User: The target is a YdhG-like domain-containing protein from Halioglobus.

Target sequence: MTLPSNFVGTVRRRPRPVTPEVNAYLQALPDNWRARITGLIDMIAALYPDALLDSKYRMPAFRQGDGWVSVGSQKHYVSLYACSAEHLAAFRELHPGVKGGKGRLDFRDRDDIALDDLKQVVRSAMEQ

Starting minibinder: MSRAERRAEADRVWEEFKRKFPPTEDQAPYDSEDDNDDASAEALDSDEGFALYNRLIRLSADA

Predicted structure:
């Protein structure tokens, strides 16, 4: 096992290309929020590597056909939006303590982001 | 609808969205205990805002 864990001079983004606008959005975030949003983006991109990803309408959004999922930083939390509230129903049943609004889940800094359970949300929204 | 027509309609919808839901003015949320105080989150919490955003995404999906 090679462990260059003290290789501080190398901060690498995932190797996938993103638009300059998405890159600018990510680079403007505080480190902790950038890490959380990057984790969400990486999960979605792994499921849908060919989906369009841009931030044309105020925050990063993955789009495929009529389906979409968007992720964004708010003042006090990171949010995941889906194109219809029904895509969130199963996740909300599993995680009733996670707050949100219409079509969105809000993850406070102290909330863990259950990425595996979010895959169901993403698949439902992107394949609608 | 042609690709050019879809783009023109998307531009109109985007301008309508921006007019109805302008970028958030600063609030002083440091004393707030309600996670839903942000005006940007409020825009997509409304039925109208959510519908406009959905239409916007669908119109622009073939670009």
């Amino acid at each position: 096992m090679t462990l260059p864990s003290n290789f501080v001079g190398t901060v690498r983004r995932r190797p996938r290309p993103v638009t300059p606008e998405v890159n600018a959005y990510l680079q403007a975030l505080p480190d902790n929020w950038r890490a959380r949003i990057t984790g969400l983006i990486d999960m979605i991109a792994a499921l849908y590597p060919d989906a369009l990803l841009d931030s044309k309408y105020r925050m990063p959004a993955f789009r495929q056909g009529d389906g979409w999922v968007s992720v964004g930083s708010q003042k006090h939390y990171v949010s995941l939006y889906a194109c219809s509230a029904e895509h969130l129903a199963a996740f909300r049943e599993l995680h009733p303590g996670v707050k949100g609004g219409k079509g969105r889940l809000d993850f406070r800094d102290r909330d863990d982001i259950a990425l595996d359970d979010l895959k169901q949300v993403v698949r439902s929204a992107m394949e609608q | 609808m042609s690709r050019a027509e879809r783009r023109a309609e998307a531009d109109r919808v985007w301008e309508e969205f921006k007019r109805k839901f302008p970028p958030t003015e600063d609030q002083a949320p440091y004393d707030s205990e309600d996670d839903n105080d942000d005006a940007s989150a409020e825009a997509l919490d409304s039925d109208e805002g959510f519908a406009l955003y959905n239409r916007l995404i669908r119109l622009s999906a073939d670009a």

All structures and effects on binding here are a prediction model's presumably reasonable guesses, not measurements.

What does the binder change F21Y do?

Model: Predicted affinity holds steady, so the starting design remains the parent. This loop residue hydrogen-bonds to target R58 through its backbone, which phenylalanine and tyrosine do alike.

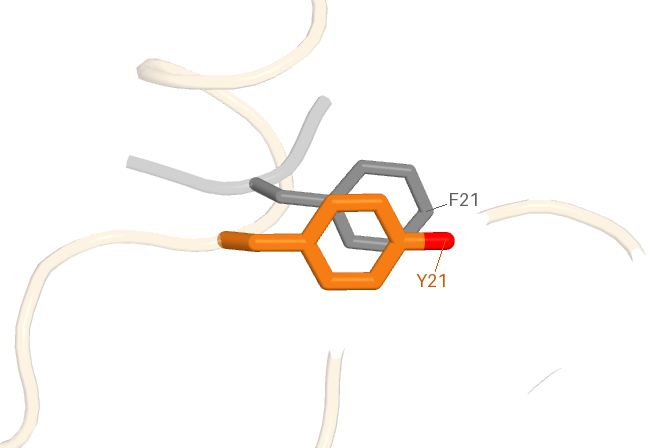
F21Y is shown with the old side chain gray and the new one orange; target residues, blue in close-ups, are too distant to appear here. Here and below, any dashes link polar atoms that lie close in one sampled model; the discussion ignores those that don't recur across predictions.

User: What about A41I, in helix 2?

Model: It ranks level with the parent and is not kept. Alanine only grazes target Q74, Y77, Y81 and R104, and the larger isoleucine merely brushes Q74 and R104, adding no firm packing.

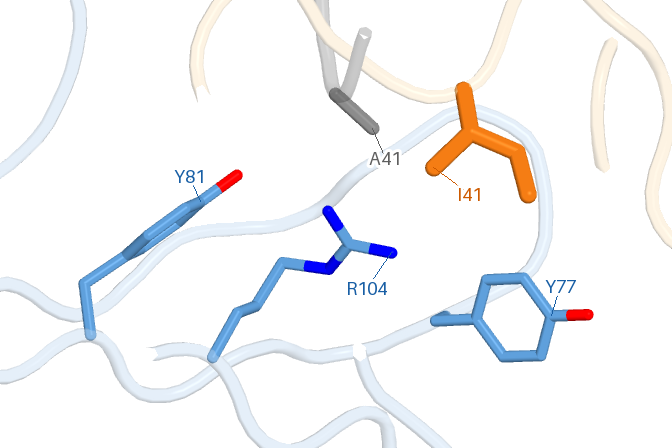
A41I is shown with target Y77, Y81 and R104.

User: How does K18F, in helix 1, fare?

Model: This mutant scores below the parent. The lysine lies at the fringe of target R58. The phenylalanine cannot be placed reliably, so the contacts do not explain the drop.

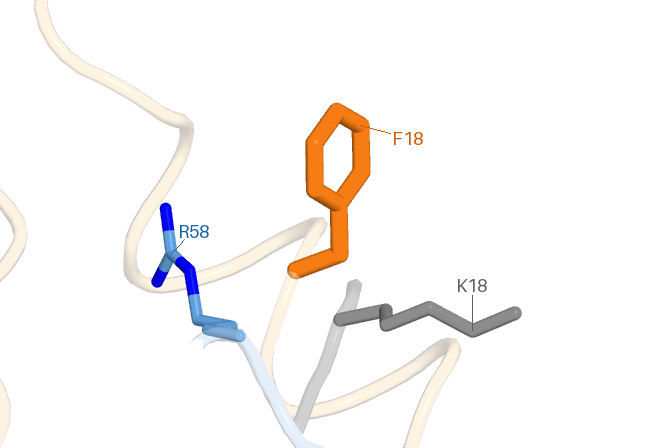
K18F is shown beside target R58.

User: And I57M, in helix 3?

Model: Predicted affinity rises sharply, and this mutant becomes the parent. Isoleucine rests against target R63 and W68; methionine keeps both and also reaches target Y57. The binder shifts, bringing its F50 against W68 too. A longer, unbranched, flexible side chain probably fits this largely aromatic surface better.

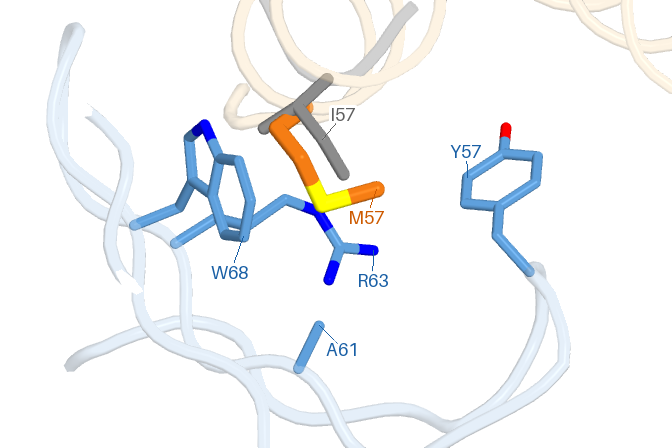
I57M is shown among target Y57, A61, R63 and W68.

User: What happens with D35G, in the loop before helix 2?

Model: The ranking hardly moves, and the parent stays. In this parent's pose the aspartate has no stable partner on the target, so there seems little to lose. Glycine only skims target H76 and Y77.

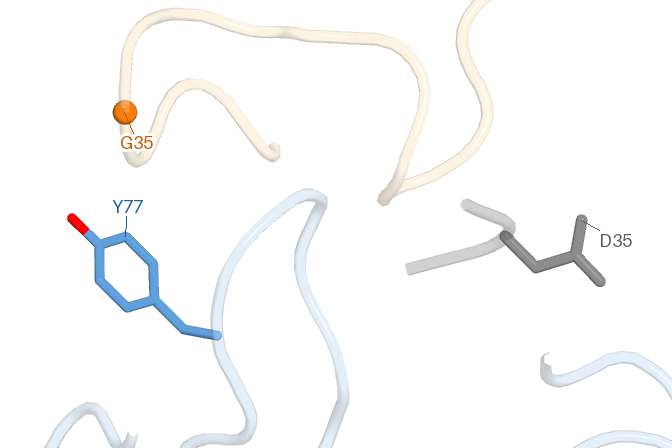
D35G is shown near target Y77, with the old binder overlaid on the new pose.

User: Does L56I, in helix 3, make a difference?

Model: It comes out even in the prediction and is not carried forward. Both isomers lean on target Y57, suggesting that either branched shape can cover the ring.

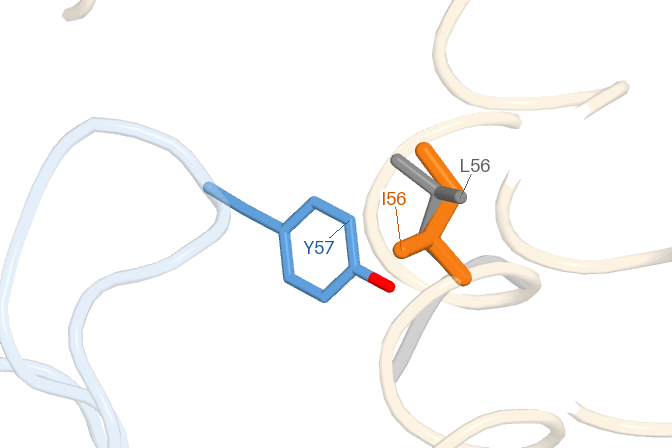
L56I is shown with target Y57.

User: What about P22W, in the loop, together with M57I?

Model: The pair comes out behind in the prediction. Proline has only a glancing contact with target R58, whereas tryptophan lies against R58 and M59 and hydrogen-bonds to R58 through its backbone. However, the pose shifts, binder F21 loses its bond to that arginine, and position 57 lets go of target Y57. Undoing I57M is the likely cost, though the effect of P22W alone is unknown.

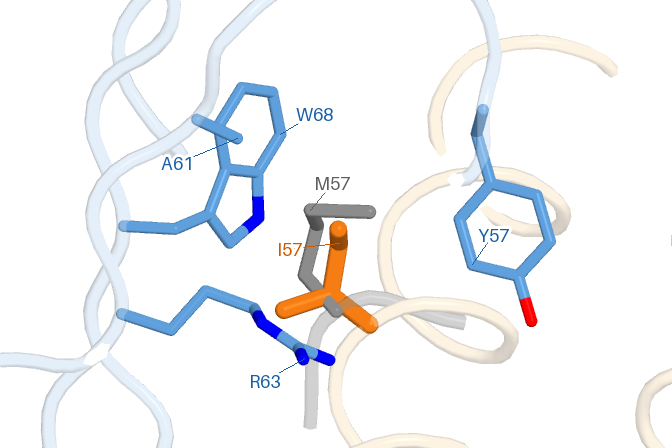
M57I is shown with target Y57, A61, R63 and W68.

User: How does L56M compare with the parent?

Model: It is predicted to bind more weakly. Methionine sits against target Y57 just as leucine does, so the contacts offer no clear reason. Since isoleucine is tolerated, this position may prefer a compact, branched side chain.

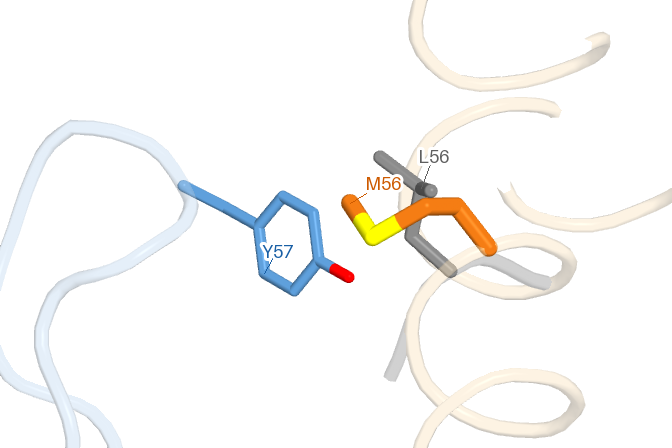
L56M is shown beside target Y57.

User: What do A41V and D45T do together in helix 2?

Model: Predicted affinity falls steeply. Binder D45 forms a salt bridge with target R104 and a hydrogen bond to the backbone of target K102; neutral threonine keeps neither. Valine has no lasting contact where alanine had faint ones, and the binder moves. Losing the carboxylate beside these basic residues is a plausible cause, but the changes are not tested separately.

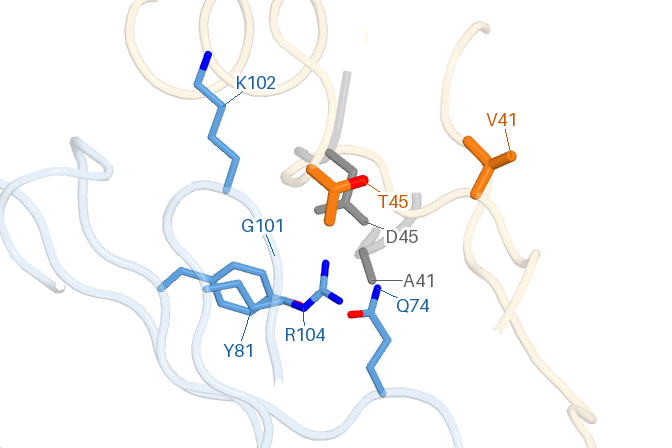
A41V and D45T are shown with target Q74, Y81, G101, K102 and R104.

User: And Y53I, in helix 3?

Model: This mutant ranks far lower. Tyrosine nestles against target Y57 and W68 and hydrogen-bonds to the Y57 backbone, while isoleucine retains only the W68 contact. The site appears to need the reach of the ring and its hydroxyl, which a short aliphatic side chain lacks.

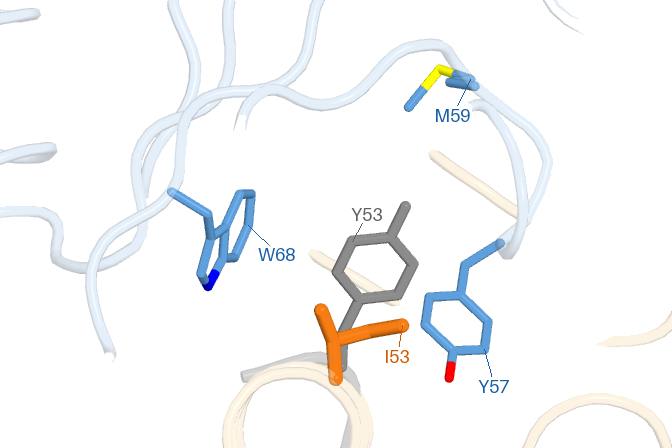
Y53I is shown among target Y57, M59 and W68.

User: What does S40L do in helix 2?

Model: It is predicted to bind more tightly and becomes the parent, keeping I57M. Serine scarcely reaches target R58 and Y81, whereas leucine settles against target R58 and M59. The methionine and the arginine's hydrocarbon stem plausibly suit a nonpolar neighbour. The binder's loop also changes its hold, with the backbones of Y30 and S32 bonding to that arginine in place of F21.

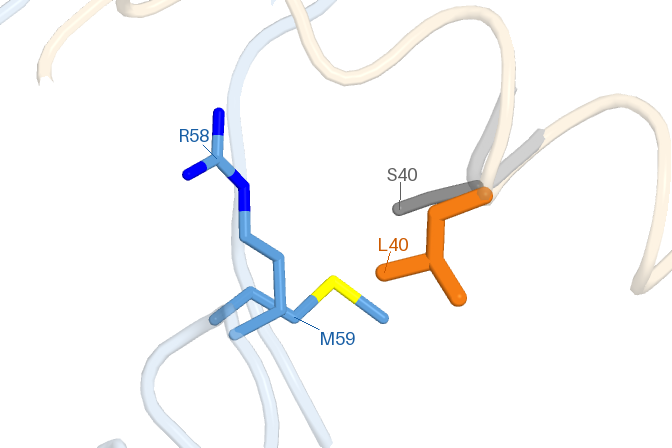
S40L is shown with target R58 and M59.

User: What about R58H, at the binder's own R58 in helix 3?

Model: Predicted affinity is essentially unchanged, so arginine stays. Histidine replaces packing against target D66 with a hydrogen bond to it. Meanwhile, binder N54 loses its packing against target W68 and its bond to the target C83 backbone, which may offset any gain.

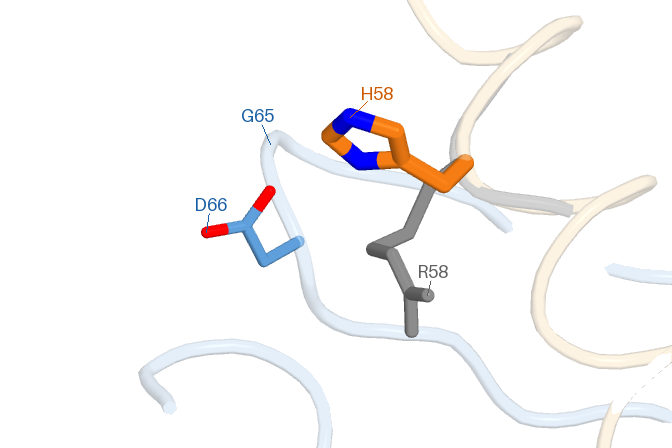
Binder R58H is shown with target G65 and D66.

User: And R58K at the same position?

Model: It ties with the parent and is set aside. Lysine preserves both the positive charge and the contact with target D66, and the rest of the interface is undisturbed.

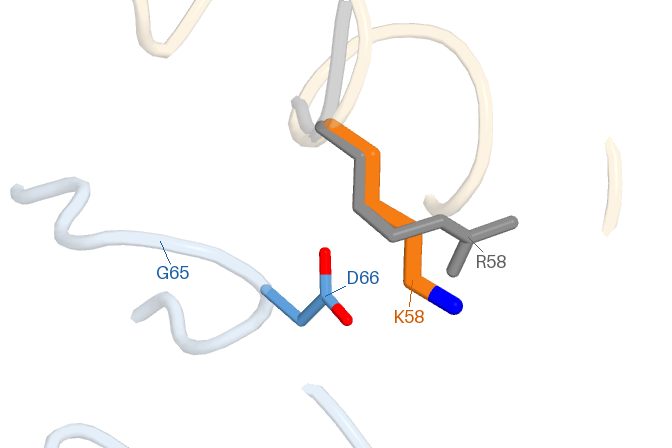
Binder R58K is shown beside target G65 and D66.

User: How does A61Y fare, near the end of helix 3?

Model: It scores about the same, leaving the parent in place. Alanine sits just within reach of target L52, R63 and G65. Tyrosine makes firmer contact only with G65, which presumably offers a large ring little surface to bury.

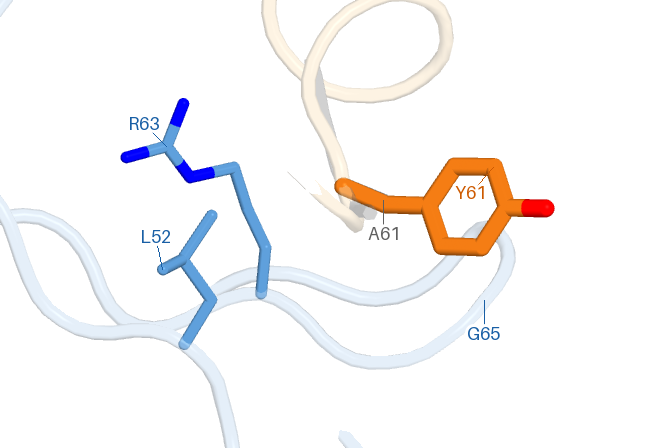
A61Y is shown with target L52, R63 and G65.

User: What happens with D38W and D45W, both in helix 2?

Model: The mutant comes out far behind in the prediction. Binder D38 rests on target K75 and bonds to its backbone; tryptophan instead meets target Y77, K99, D106 and R108. At 45, tryptophan trades the links to target K102 and R104 for packing against Y81. The pose shifts, and binder Y30 and S32 release target R58. Bulk seems a poor substitute for acidic groups on this basic surface, though the loss cannot be assigned to either change alone.

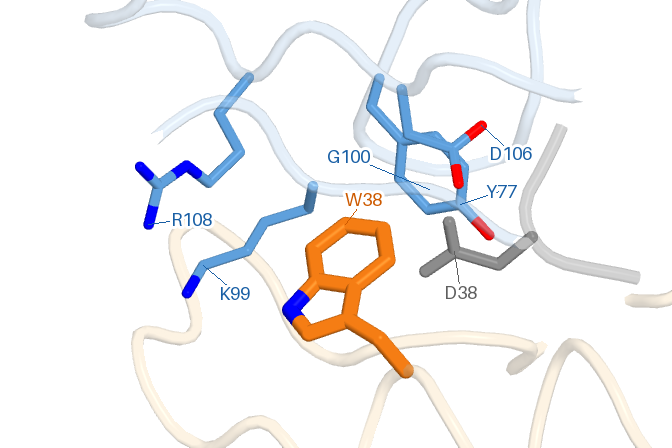
D38W is shown with target Y77, K99, G100, D106 and R108, with the old binder overlaid on the new pose.

User: What about W14M, in helix 1?

Model: Predicted affinity falls a long way. Tryptophan spans target Y57 and R58, while methionine reaches only Y57. Binder L40 also loses target R58, and binder Y53 loses target M59, so the broad indole ring may help hold neighbouring contacts in place.

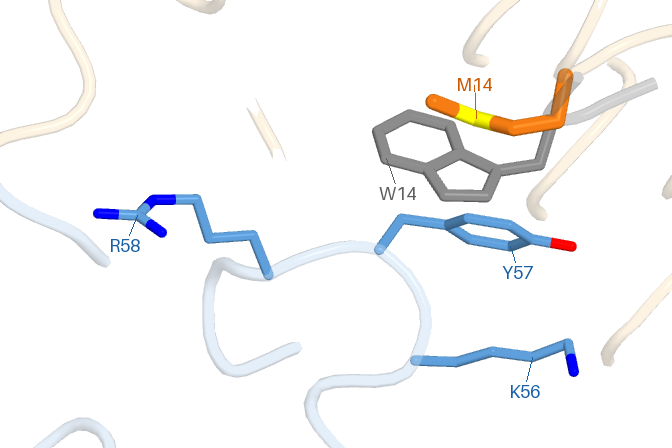
W14M is shown with target K56, Y57 and R58.

User: And D35G in the loop, combined with F50L in helix 3?

Model: This pair ranks higher and becomes the parent. Glycine gives up the contact that aspartate now makes with target L29 but keeps the backbone bond to target S73. Phenylalanine touches target W68, C83, S84, K102 and G103; leucine retains only K102. Elsewhere, binder N36 gains a backbone bond to target R58, and binder A41 closes against target Y81 and R104. Smaller side chains may let the loop and helix 2 settle closer. D35G alone is neutral, but on an earlier parent with different loop contacts, so neither change can take sole credit.

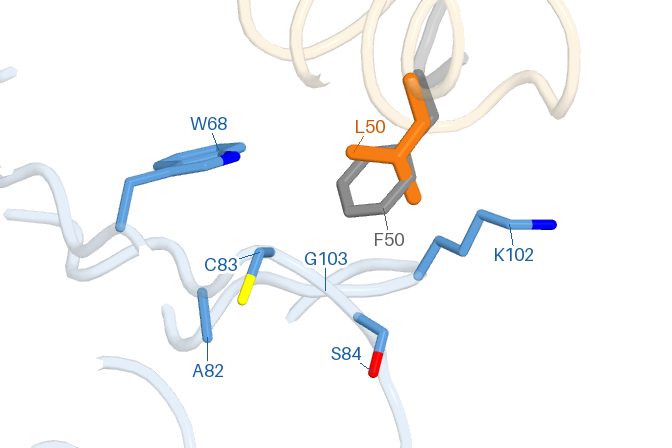
F50L is shown among target W68, A82, C83, S84, K102 and G103.

User: Which design ranks highest overall?

Model: The one carrying D35G, S40L, F50L and I57M. It scores far above the start, and its interface is predicted with confidence.

Final sequence: MSRAERRAEADRVWEEFKRKFPPTEDQAPYDSEDGNDDALAEALDSDEGLALYNRLMRLSADA

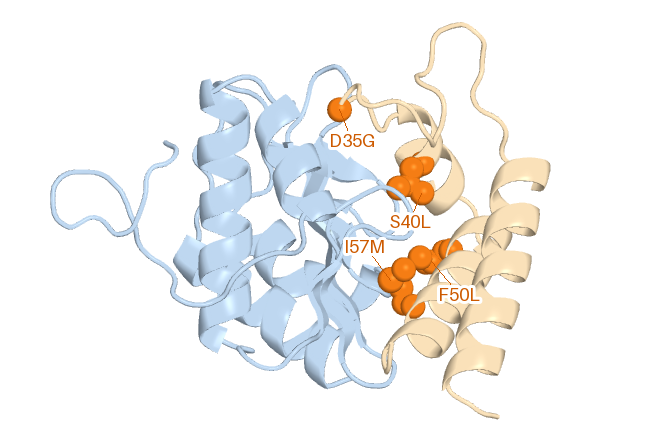
The whole final complex is shown with the target pale blue, the binder pale orange and the side chains that differ from the start as orange spheres.

User: What does this target want from a binder?

Model: The predictions favor aromatic and nonpolar side chains around target Y57, R58, M59 and W68. On the binder, that means a broad ring at W14, a hydrogen-bonding ring at Y53, a flexible methionine at 57, leucine at 40, and leucine or isoleucine at 56.

Around that patch, they favor acidic and polar partners. Binder D37, D45 and D47 form salt bridges with target R58, R104 and K102, respectively, while binder D38 bonds to the target K75 backbone and binder N54 to target W68. The loop from Y30 to N36 holds target R58 through backbone bonds. These roles rest on modelled contacts and paired changes, and the benefit of binder G35 and L50 appears only as a pair.

Binder positions 21, 41, 58 and 61 tolerate the single changes tried, without gain. The predictions argue against giving up the rings at 14 and 53, placing isoleucine at 57, methionine at 56 or phenylalanine at 18, and combinations that remove the aspartate at 45.